Student: One residue in this site stands out to me. The target is a DUF5678 domain-containing protein from Bacteria, and the surface being bound is largely greasy, yet an arginine sits in the middle of it. Here are the sequences we start from.
Target: MSPHELIERAEETYRGVYQGALKDELERTAWGKFLIINVDTGEHLLADTRAEALRQFRARFPYAPSYVLRVGVLPVVA
Starting VH and VL: VH: QVQLVQSGAEVKKPGASVKVSCKVSGYDADDYSIHWVRQAPGKGLEWMGGFNNFQGKIIYAQKFQGRVTMTEDTSTDTAYMELSSLRSEDTAVYYCATAPIGVIKLGYLGPWGQGTLVTVSS VL: QSVVTQPPSVSAAPGQKVTISCSGSSSNKGIYGVSWYQQLPGTAPKLLIYDVSKRPSGIPDRFSGSKSGTSATLGITGLQTGDEADYYCGTLDDSSWELVFGGGTKLTVL

Folding the sequences together gives this model.
């Protein structure tokens, strides 16, 4: 799978997971926490820091591609 | 506002190593990753490596694989790039730059540090 | 080596419009997620455009980006003498996860 194909799959997985009621709930209860998503399955974890999110993810999904974001906070592109 | 402040210029002999530092302030370090780009005098930009959000680790450009190491010290908000076995072709300005975490698409960088001139001469 | 190509130079008078192309040789998607950078003489690069057409905060709307097929284009309208700089496109290589820059385009405002 090429990088561009993986990124497109990650976008589809992210939109399927981080939308609707789940997004609203996470933004209400977990604002500023890190959400990390298994790109292959849509399974996800929360953690207080990026390093912890990556550590927990790799322990549970040692071979899956990941996507990490901060709940409710889009990075400012300046 | 984000600032990236790099260490000062260095002069090295062929065969030596150089370690350039990049201190980030004005941002939460958990929101950004650091990439390194160099520019030889009168030449274009050349990406050296940085954190890949999908692989969950730092990826090095093939050209530098085996000669470059990139590390971060979260206690001081400082990233480092070390390049070994220097040659005259490694003379360049070395930049650090940020990439936001949580952006689906890769491939863009900003803000940037001021650059560090590394001169390799015999 | 670069997998994307830019013209080495372009020029136009103050107040005019210029475009700068960025052409890829990608196998199946063309140029993916193109970004544009301005490098004023003696300074670090500055992000102008990301994700083909989006502007970071603080970049005026006279800078624009677009894509058609395997090419991306940076547009600059209302040229000012302060726009005289080198301009680079960047894209993600579809085989290696590497960020690849074009060779750069020198803009002269005459």
């Amino acid at each position: 799978m090429s990088p561009h194909e993986l990124i497109e799959r990650a976008e589809e997985t992210y939109r399927g997971v981080y939308q609707g009621a789940l997004k609203d709930e996470l933004e209400r209860t977990a604002w500023g926490k890190f959400l990390i998503i298994n790109v292959d399955t849509g399974e996800h974890l929360l953690a207080d820091t990026r390093a912890e999110a990556l550590r927990q993810f790799r322990a549970r999904f040692p071979y899956a591609p990941s996507y990490v974001l901060r709940v409710g906070v889009l990075p400012v592109v300046a | 506002q984000v600032q990236l402040v790099q260490s000062g210029a260095e002069v090295k002999k062929p065969g030596a190593s150089v370690k350039v530092s990049c201190k980030v302030s004005g941002y939460d370090a958990d929101d950004y990753s650091i990439h390194w780009v160099r520019q030889a005098p009168g030449k274009g930009l050349e990406w050296m490596g940085g954190f890949n959000n999908f692989q969950g680790k730092i990826i090095y450009a093939q050209k530098f694989q085996g000669r470059v190491t990139m590390t971060e010290d979260t206690s001081t908000d400082t990233a480092y790039m070390e390049l070994s076995s220097l040659r005259s072709e490694d003379t360049a300005v070395y930049y650090c730059a940020t990439a936001p975490i949580g952006v689906i698409k890769l491939g863009y960088l900003g803000p940037w540090g001021q650059g560090t001139l590394v001169t390799v001469s015999s | 080596q670069s997998v994307v190509t830019q013209p080495p130079s372009v020029s136009a008078a103050p107040g005019q419009k210029v475009t700068i192309s960025c052409s890829g040789s990608s196998s199946n998607k063309g140029i993916y997620g193109v970004s544009w950078y301005q490098q004023l003489p003696g300074t670090a690069p500055k992000l102008l455009i990301y994700d083909v057409s989006k502007r970071p905060s603080g970049i005026p709307d006279r800078f624009s980006g677009s894509k058609s097929g395997t090419s991306a284009t940076l547009g600059i309208t209302g040229l000012q003498t302060g726009d005289e700089a080198d301009y680079y496109c960047g894209t993600l290589d579809d085989s290696s996860w590497e960020l690849v820059f074009g060779g750069g385009t020198k803009l002269t405002v005459l």

Tutor: That is Arg50, on a helix. Around it lie Phe34, Leu54 and Val68, with the N-terminal helix (Pro3 to Glu11) on one side and the C-terminal tail (Pro75 to Ala78) on the other. At the start, VH Tyr32 gives Arg50 a backbone hydrogen bond and VH Ile101 packs against it. I'll always mark binder residues VH or VL, numbered sequentially along each chain; unmarked residues are the target's. Structures and binding changes alike are a computational model's predictions, not observations.

Student: Take VH G56N in CDR-H2 plus VH I101F in CDR-H3. Gly56 only grazes Leu54, Arg58 and Ser66, while Ile101 packs on Arg50 and Val68. What happens?

Tutor: The pair is predicted to be neutral, so the running best stays as it was. Asn56 packs on Leu54 and hydrogen-bonds to Ser66. Phe101 keeps Arg50 but loses Val68, and VH Phe51 lets go of Leu54. Perhaps the new contacts and the lost ones roughly cancel.

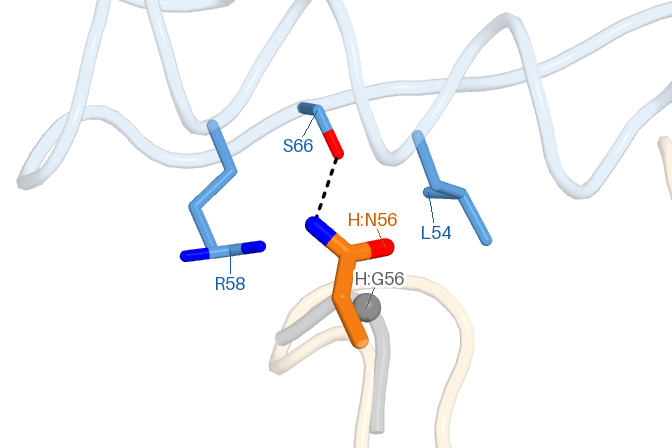
VH G56N, with the old side chain in gray, the new one in orange and target residues Leu54, Arg58 and Ser66 in blue. In every panel, a dashed line is a polar contact in that particular model; the description keeps to bonds found in a majority of the models.

Student: Now VH I101E, which puts an acid near Arg50, plus VL Y32F in CDR-L1, which removes a hydroxyl from a ring packed on His4 and Ile7.

Tutor: This candidate is predicted to bind worse and is dropped. Glu101 does form a salt bridge with Arg50, but contact with Val68 goes. VL Phe32 keeps His4 and loses Ile7. A charge beside greasy neighbours may cost more than the bridge returns, though the two replacements can't be separated.

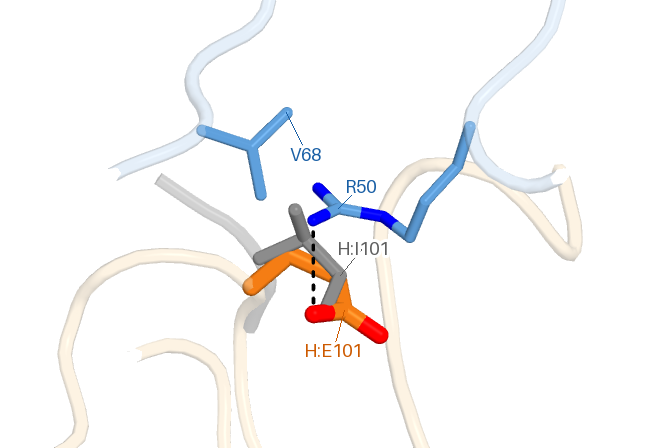
VH I101E beside target residues Arg50 and Val68.

Student: Then three together: VH N53D and VH F54I in CDR-H2, and VL I31L in CDR-L1. Asn53 packs on Tyr67, and Phe54 on Ile7, Ala10 and Tyr67. VL Ile31 touches nothing.

Tutor: Predicted affinity is higher, and all three are carried forward. Asp53 makes a salt bridge with Arg50, packs on Val68 and keeps its backbone hydrogen bond to Ser66. Ile54 settles on Leu6 and Ile7 and also keeps its backbone bond to Ser66. VL Leu31 still touches nothing. Opposite charges meeting at Arg50 probably help, but the share owed to each replacement is unknown.

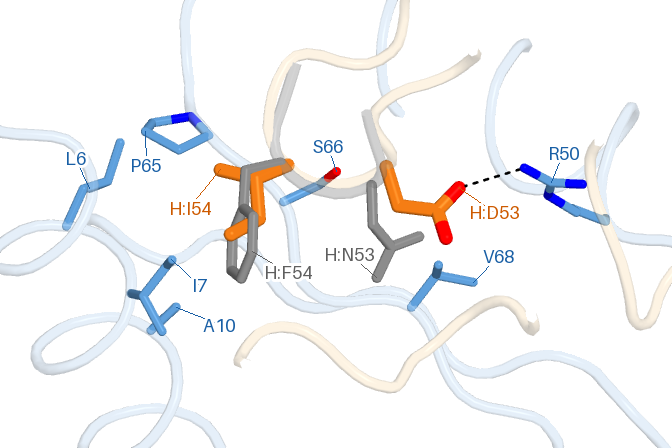
VH F54I and N53D, with target residues including Leu6, Ile7, Arg50, Ser66 and Val68.

Student: Next, VH I101L, the same atoms in a different branching, plus VL L92G in CDR-L3. VH Ile101 now packs on Phe34 and Arg50, and VL Leu92 gives His4 a backbone hydrogen bond.

Tutor: By the model it is less likely to bind, so the running best holds. VH Leu101 actually gains contacts, with Val68 and Leu69. The losses are on the light chain: VL Gly92 touches nothing, and VL Asp94 gives up hydrogen bonds to Ser2 and His4. Glycine's flexibility may loosen that loop, which would fit.

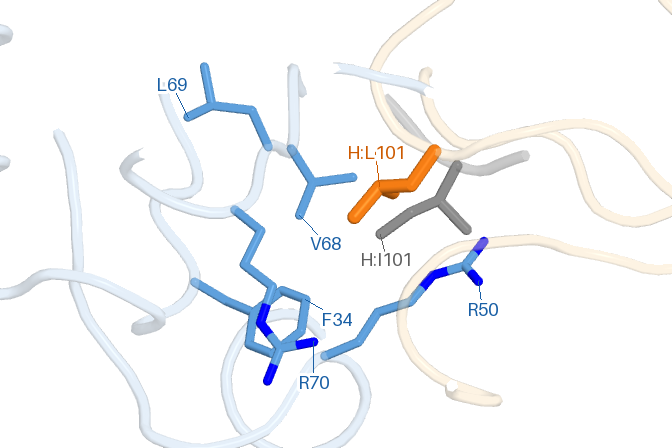
VH I101L near target residues Phe34, Arg50, Val68 and Leu69.

Student: What about three aromatics in VH: D30Y in CDR-H1, with I54W and Q55Y in CDR-H2? Asp30 packs on Phe34, Thr49 and Arg50, and Gln55 only brushes Leu6 and Arg58.

Tutor: A predicted loss, and none is kept. Trp54 spreads over Leu6, Ala10, Val39 and Tyr67, and Tyr55 packs on Leu6 and Pro65. Yet Tyr30 merely grazes Phe34 and Arg50, VH Asp53 leaves Val68, and VL Leu92 loses its bond to His4. Such bulk may push the binder out of its earlier fit, though which ring matters most is unclear.

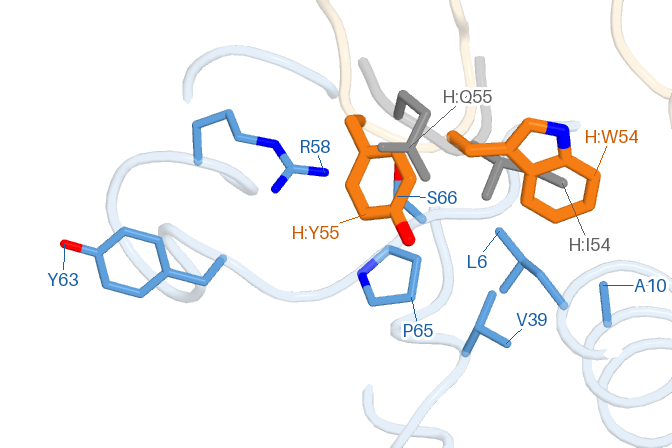
VH I54W and Q55Y, with target residues including Leu6, Ala10, Val39, Pro65 and Ser66.

Student: Try VH D53S, removing the acid that faces Arg50, plus VL D93I in CDR-L3, where the aspartate lightly touches Pro3 and His4.

Tutor: It is predicted to bind worse, and the running best is unchanged. Ser53 keeps the backbone hydrogen bond to Ser66 but loses both the salt bridge with Arg50 and the packing on Val68. VL Ile93 touches the target as lightly as the aspartate did. The missing charge pair is the likelier reason, but VL D93I can't be cleared.

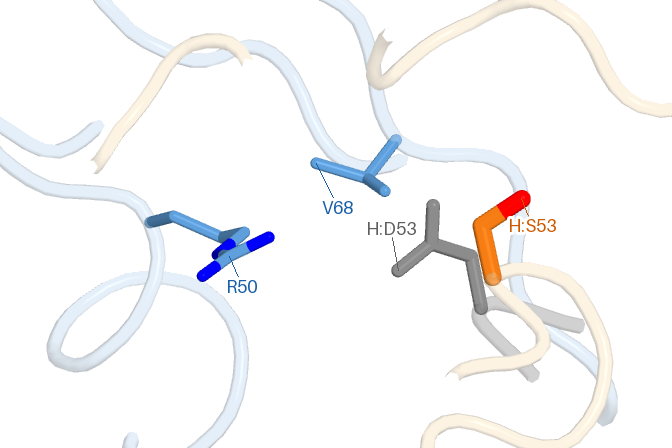
VH D53S beside target residues Arg50 and Val68.

Student: VL D93I again, this time with VH I101Q. Glutamine is polar without being charged.

Tutor: Predicted affinity is lower, and neither replacement is kept. Gln101 hydrogen-bonds to Arg50 and still packs on it, but it loses Phe34, and VH Tyr32 loses its backbone bond to Arg50. A polar side chain probably suits the greasy side of this spot poorly. VL D93I remains a possible contributor.

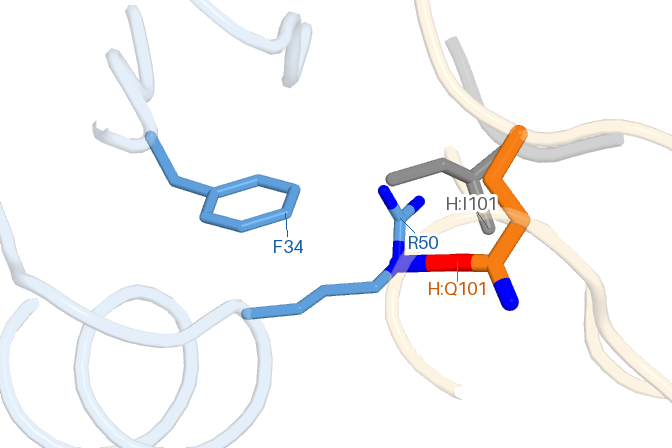
VH I101Q with target residues Phe34 and Arg50.

Student: Now two leucines: VH D31L in CDR-H1, which gives up a salt bridge with Arg70, and VH G56L in CDR-H2, where glycine only brushes Arg58.

Tutor: The model predicts a gain, and both leucines join the running best. Leu31 packs on Phe34, Arg70 and Pro75. Leu56 packs on Ile36, Leu54, Phe57 and Ser66, with a backbone hydrogen bond to Arg58. Nearby, VH Ser33 now hydrogen-bonds to Arg50. Greasy side chains meeting greasy patches probably outweigh the lost salt bridge, but the leucines were not tried apart.

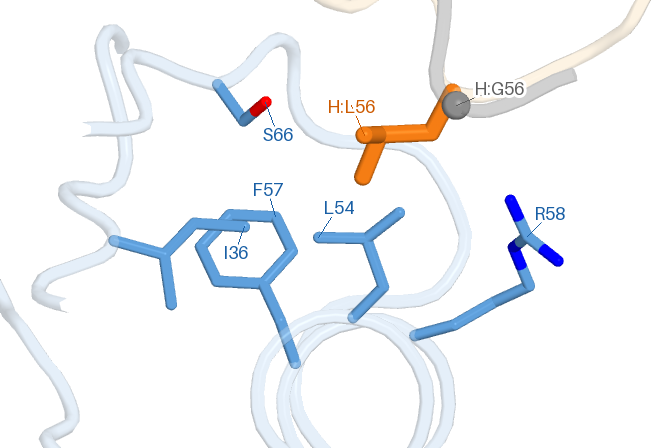
VH G56L among target residues Ile36, Leu54, Phe57, Arg58 and Ser66.

Student: Consider VH I101V, one carbon shorter, with VL Y50S in the framework and VL D94L in CDR-L3. VL Tyr50 packs on Val77, and VL Asp94 hydrogen-bonds to Ser2 and His4.

Tutor: This is a large predicted loss, so all three are dropped. VH Val101 keeps Arg50 but loses Val68 and Leu69. VL Ser50 touches nothing, and VL Leu94 packs on His4 without any hydrogen bond. Each replacement makes less contact than its predecessor, so the blame can't be divided.

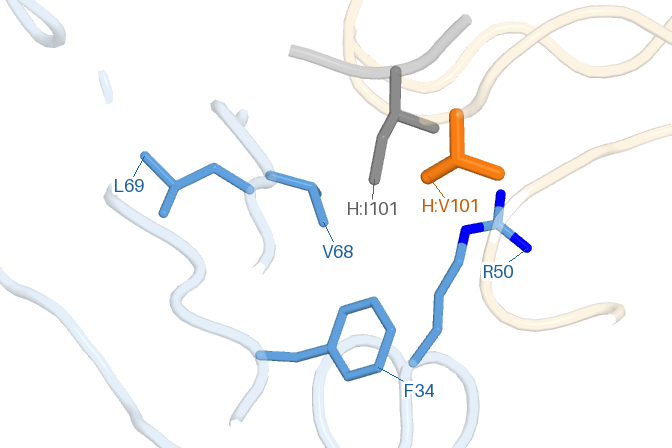
VH I101V near target residues Phe34, Arg50, Val68 and Leu69.

Student: If leucine works at VH 31, would something bigger? The candidate is VH L31W plus VL Y50V.

Tutor: It is predicted to bind far worse, and the running best stands. Trp31 packs on Arg70 and Val73 but loses Phe34 and Pro75. VH Tyr32 loses Pro75 and its hydrogen bond to the backbone of Val76, and VH Ser33 loses Arg50. VL Val50 still packs on Val77. Tryptophan may simply be too large here, though VL Y50V could share the cost.

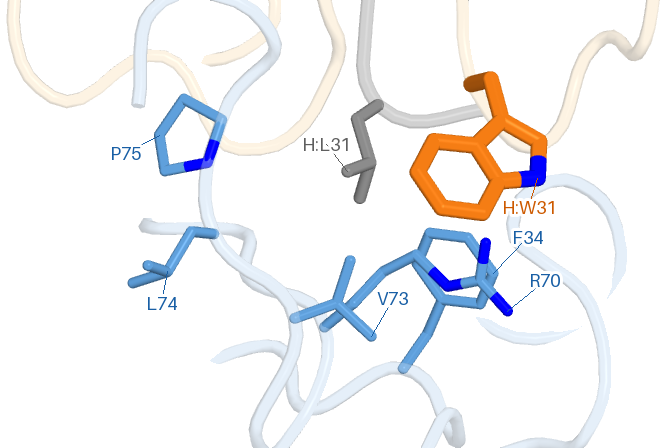
VH L31W, with target residues including Phe34, Arg70, Val73 and Pro75.

Student: Another set: VH I101W and VH V103W in CDR-H3, with VL W97E in CDR-L3. VH Val103 packs on Tyr67, and VL Trp97 on Pro3, Leu6 and Ile7.

Tutor: Strongly deleterious, by prediction, and nothing is carried forward. VH Trp101 holds Arg50 and Val68 and adds Leu54, but loses Leu69. VH Trp103 touches nothing. VL Glu97 keeps only Pro3. A charge in place of an aromatic ring against Leu6 and Ile7 is a plausible cause, but not an isolated one.

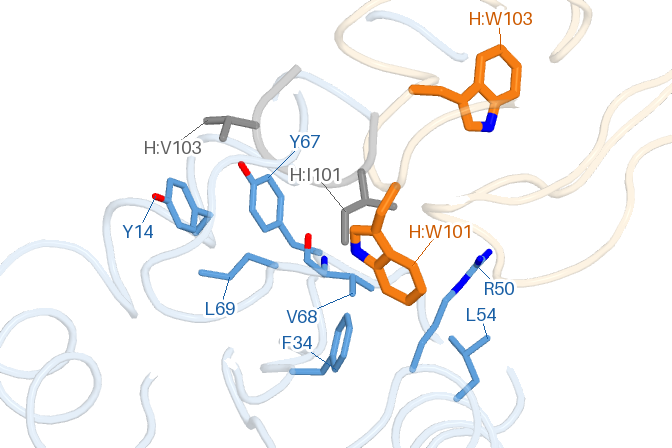
VH I101W and V103W, with target residues including Arg50, Leu54, Tyr67, Val68 and Leu69.

Student: VH L106Y in CDR-H3, where leucine packs on Ile7, plus VL S95N in CDR-L3, where serine lightly touches Pro3?

Tutor: The model makes this candidate less likely to bind, so the running best stays. Tyr106 leaves Ile7 and only skims Glu11, while VH Leu31 and VH Tyr32 both lose Pro75. VL Asn95 touches Pro3 as lightly as before. Losing a greasy contact on Ile7 may matter, but the wider shifts are not explained by it.

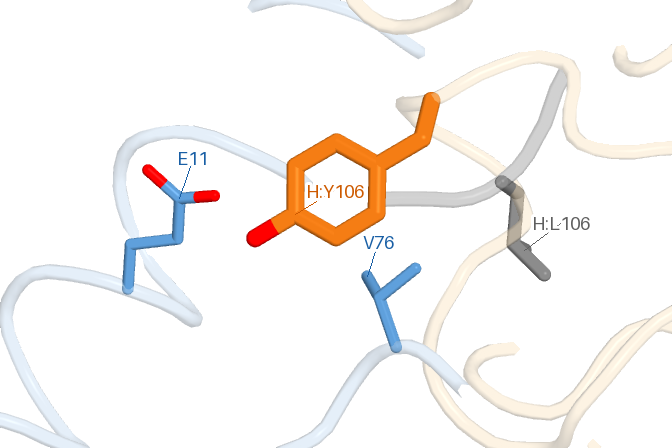
VH L106Y, with the old binder laid onto the new pose and target residues Glu11 and Val76 drawn.

Student: Then VH L56A and VH K57Y in CDR-H2, with VH V103M in CDR-H3. Lys57 only brushes Arg58.

Tutor: Predicted affinity is far lower, and all three are rejected. The model doesn't settle on a reliable placement for this candidate, so there are no new contacts to read. Alanine is too small to cover what Leu56 covers, which may contribute, but the other two replacements are equally open to suspicion.

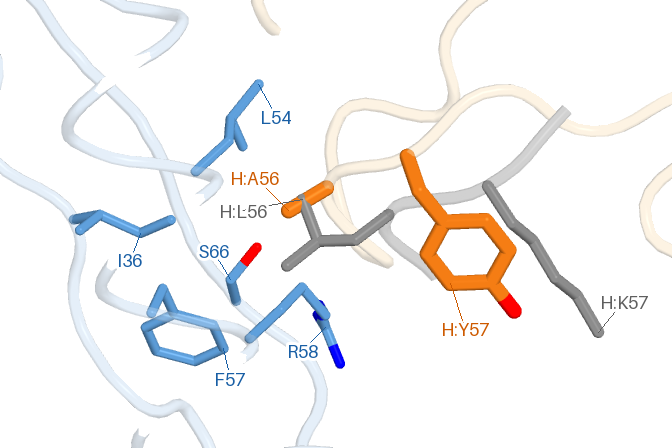
VH L56A and K57Y, with target residues including Ile36, Leu54, Phe57, Arg58 and Ser66.

Student: And going larger at the same place: VH L56F, together with VH L106V?

Tutor: Again a large predicted loss, and the leucines stay. Phe56 keeps Ile36, Leu54, Ser66 and the backbone bond to Arg58, adds Ala53 and Val68, and loses Phe57. VH Val106 only grazes Ile7. Meanwhile Arg50 loses its salt bridge with VH Asp53 and its hydrogen bonds from VH Tyr32 and VH Ser33. The bulkier ring may disturb that network, but VH L106V might also contribute.

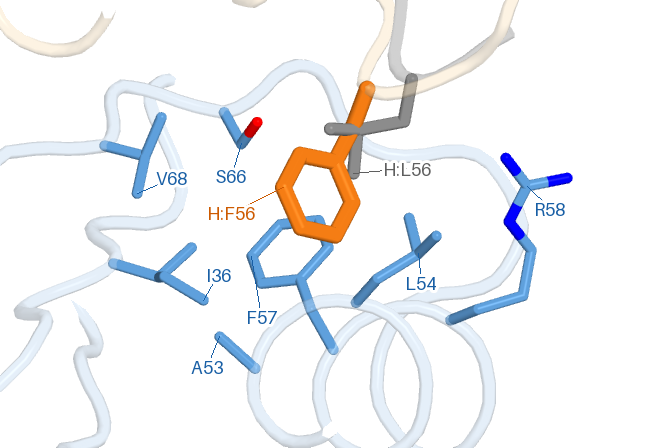
VH L56F, with target residues including Ile36, Ala53, Leu54, Phe57 and Val68.

Student: Now VH P100G in CDR-H3, where proline packs on Pro75, and VL L92I, where leucine lightly touches Pro3, His4 and Ile7.

Tutor: Predicted to be neutral, so the running best is not replaced. VH Gly100 barely reaches Pro75, while VL Ile92 gains a backbone hydrogen bond to His4 and VH Ile101 packs on Phe34. Those changes may offset one another.

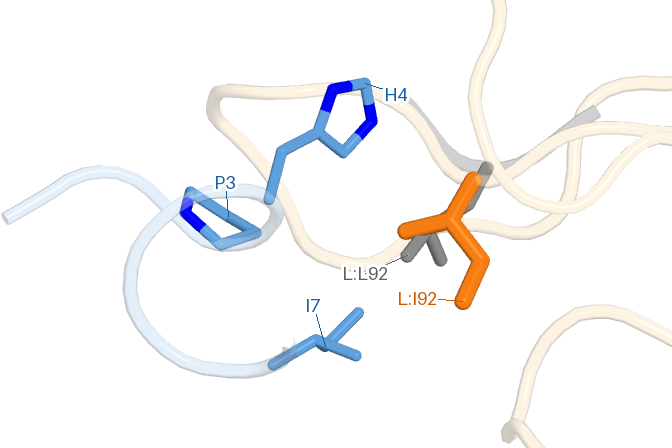
VL L92I near target residues Pro3, His4 and Ile7.

Student: VH Q55L in CDR-H2 and VL P56A in CDR-L2. Gln55 just touches Leu6; VL Pro56 packs on Val77 and Ala78.

Tutor: The pair is predicted to be beneficial, and both are carried forward. Contacts explain little of it. VH Leu55 touches Leu6 as lightly as glutamine did. VL Ala56 keeps Ala78 and gives up Val77, while VL Leu47 in the framework now packs on Ala78. Which replacement brings the gain is open.

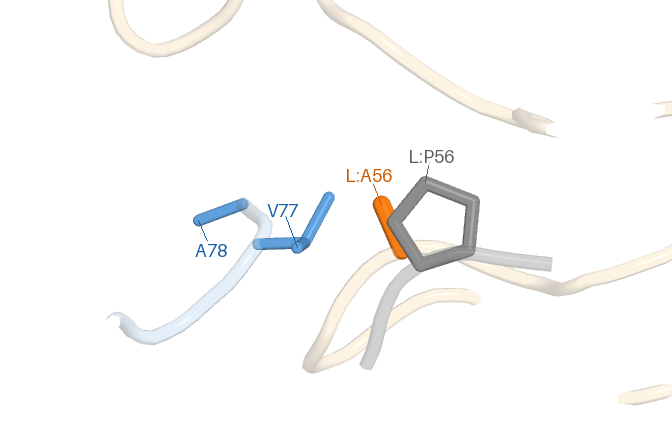
VL P56A beside target residues Val77 and Ala78.

Student: Two more in CDR-H3: VH K105R, from a lysine that touches nothing, and VH Y108P, from a tyrosine packed on Val77.

Tutor: The model sees no real change, and the running best is kept. Arg105 forms a salt bridge with Glu11, as opposite charges can, while Pro108 hardly meets Val77. One gain and one loss may balance.

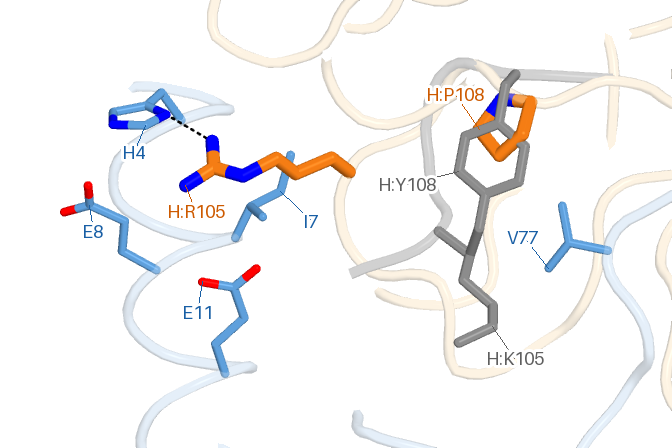
VH K105R and Y108P, with the old binder laid onto the new pose and target residues including Ile7, Glu11 and Val77.

Student: And VH I58P in CDR-H2 with VH L106S? Ile58 touches nothing, and Leu106 now only grazes Ile7.

Tutor: It is predicted to bind worse, so both are dropped. Neither Pro58 nor Ser106 touches the target. VH Leu31 and VH Tyr32 lose Pro75, while VH Asp28 gains a salt bridge with Arg70. Serine can't replace leucine's greasy surface, but proline may also have reshaped its loop.

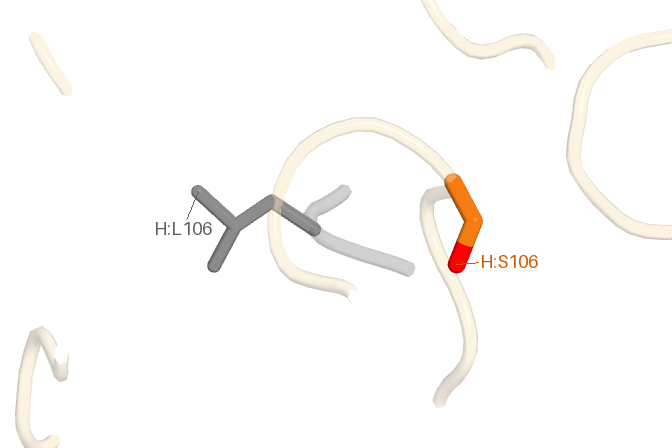
VH L106S, with the old binder laid onto the new pose and no target residue close enough to be drawn.

Student: So which design stands at the end?

Tutor: The one with VH D31L, N53D, F54I, Q55L and G56L, plus VL I31L and P56A. It is predicted to bind far better than the start.
Final VH and VL: VH: QVQLVQSGAEVKKPGASVKVSCKVSGYDADLYSIHWVRQAPGKGLEWMGGFNDILLKIIYAQKFQGRVTMTEDTSTDTAYMELSSLRSEDTAVYYCATAPIGVIKLGYLGPWGQGTLVTVSS VL: QSVVTQPPSVSAAPGQKVTISCSGSSSNKGLYGVSWYQQLPGTAPKLLIYDVSKRASGIPDRFSGSKSGTSATLGITGLQTGDEADYYCGTLDDSSWELVFGGGTKLTVL

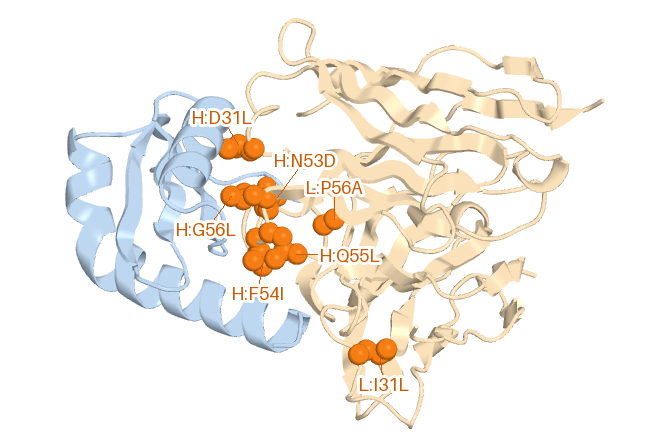
The whole final complex, target in pale blue and binder in pale orange, with side chains that differ from the start as orange spheres.

Student: What, then, does this target want from a binder?

Tutor: The predictions favor an acid facing Arg50 from VH 53: aspartate arrives with a gain, and serine there comes with a loss. Around it they favor mid-sized greasy side chains. Leucine at VH 31 and 56 and isoleucine at VH 54 all arrive in gains, while tryptophan at 31 or 54, and alanine or phenylalanine at 56, appear in losing candidates. At VH 101, isoleucine is never bettered: phenylalanine is neutral in its pair, and leucine, valine, tryptophan, glutamine and glutamate all sit in losing ones. Leucine at VH 106 is also worth keeping.

On the light chain, keep Tyr50 against Val77, Asp94 for His4, and Trp97 over Pro3, Leu6 and Ile7. A small alanine at VL 56 is favored beside Ala78. VH 100, 105 and 108 look more tolerant.

Avoid adding charge or polarity where the surface is greasy, and avoid oversized rings where leucine or isoleucine already fits. Hold all of this with some doubt, since every candidate combined replacements and none was tested alone.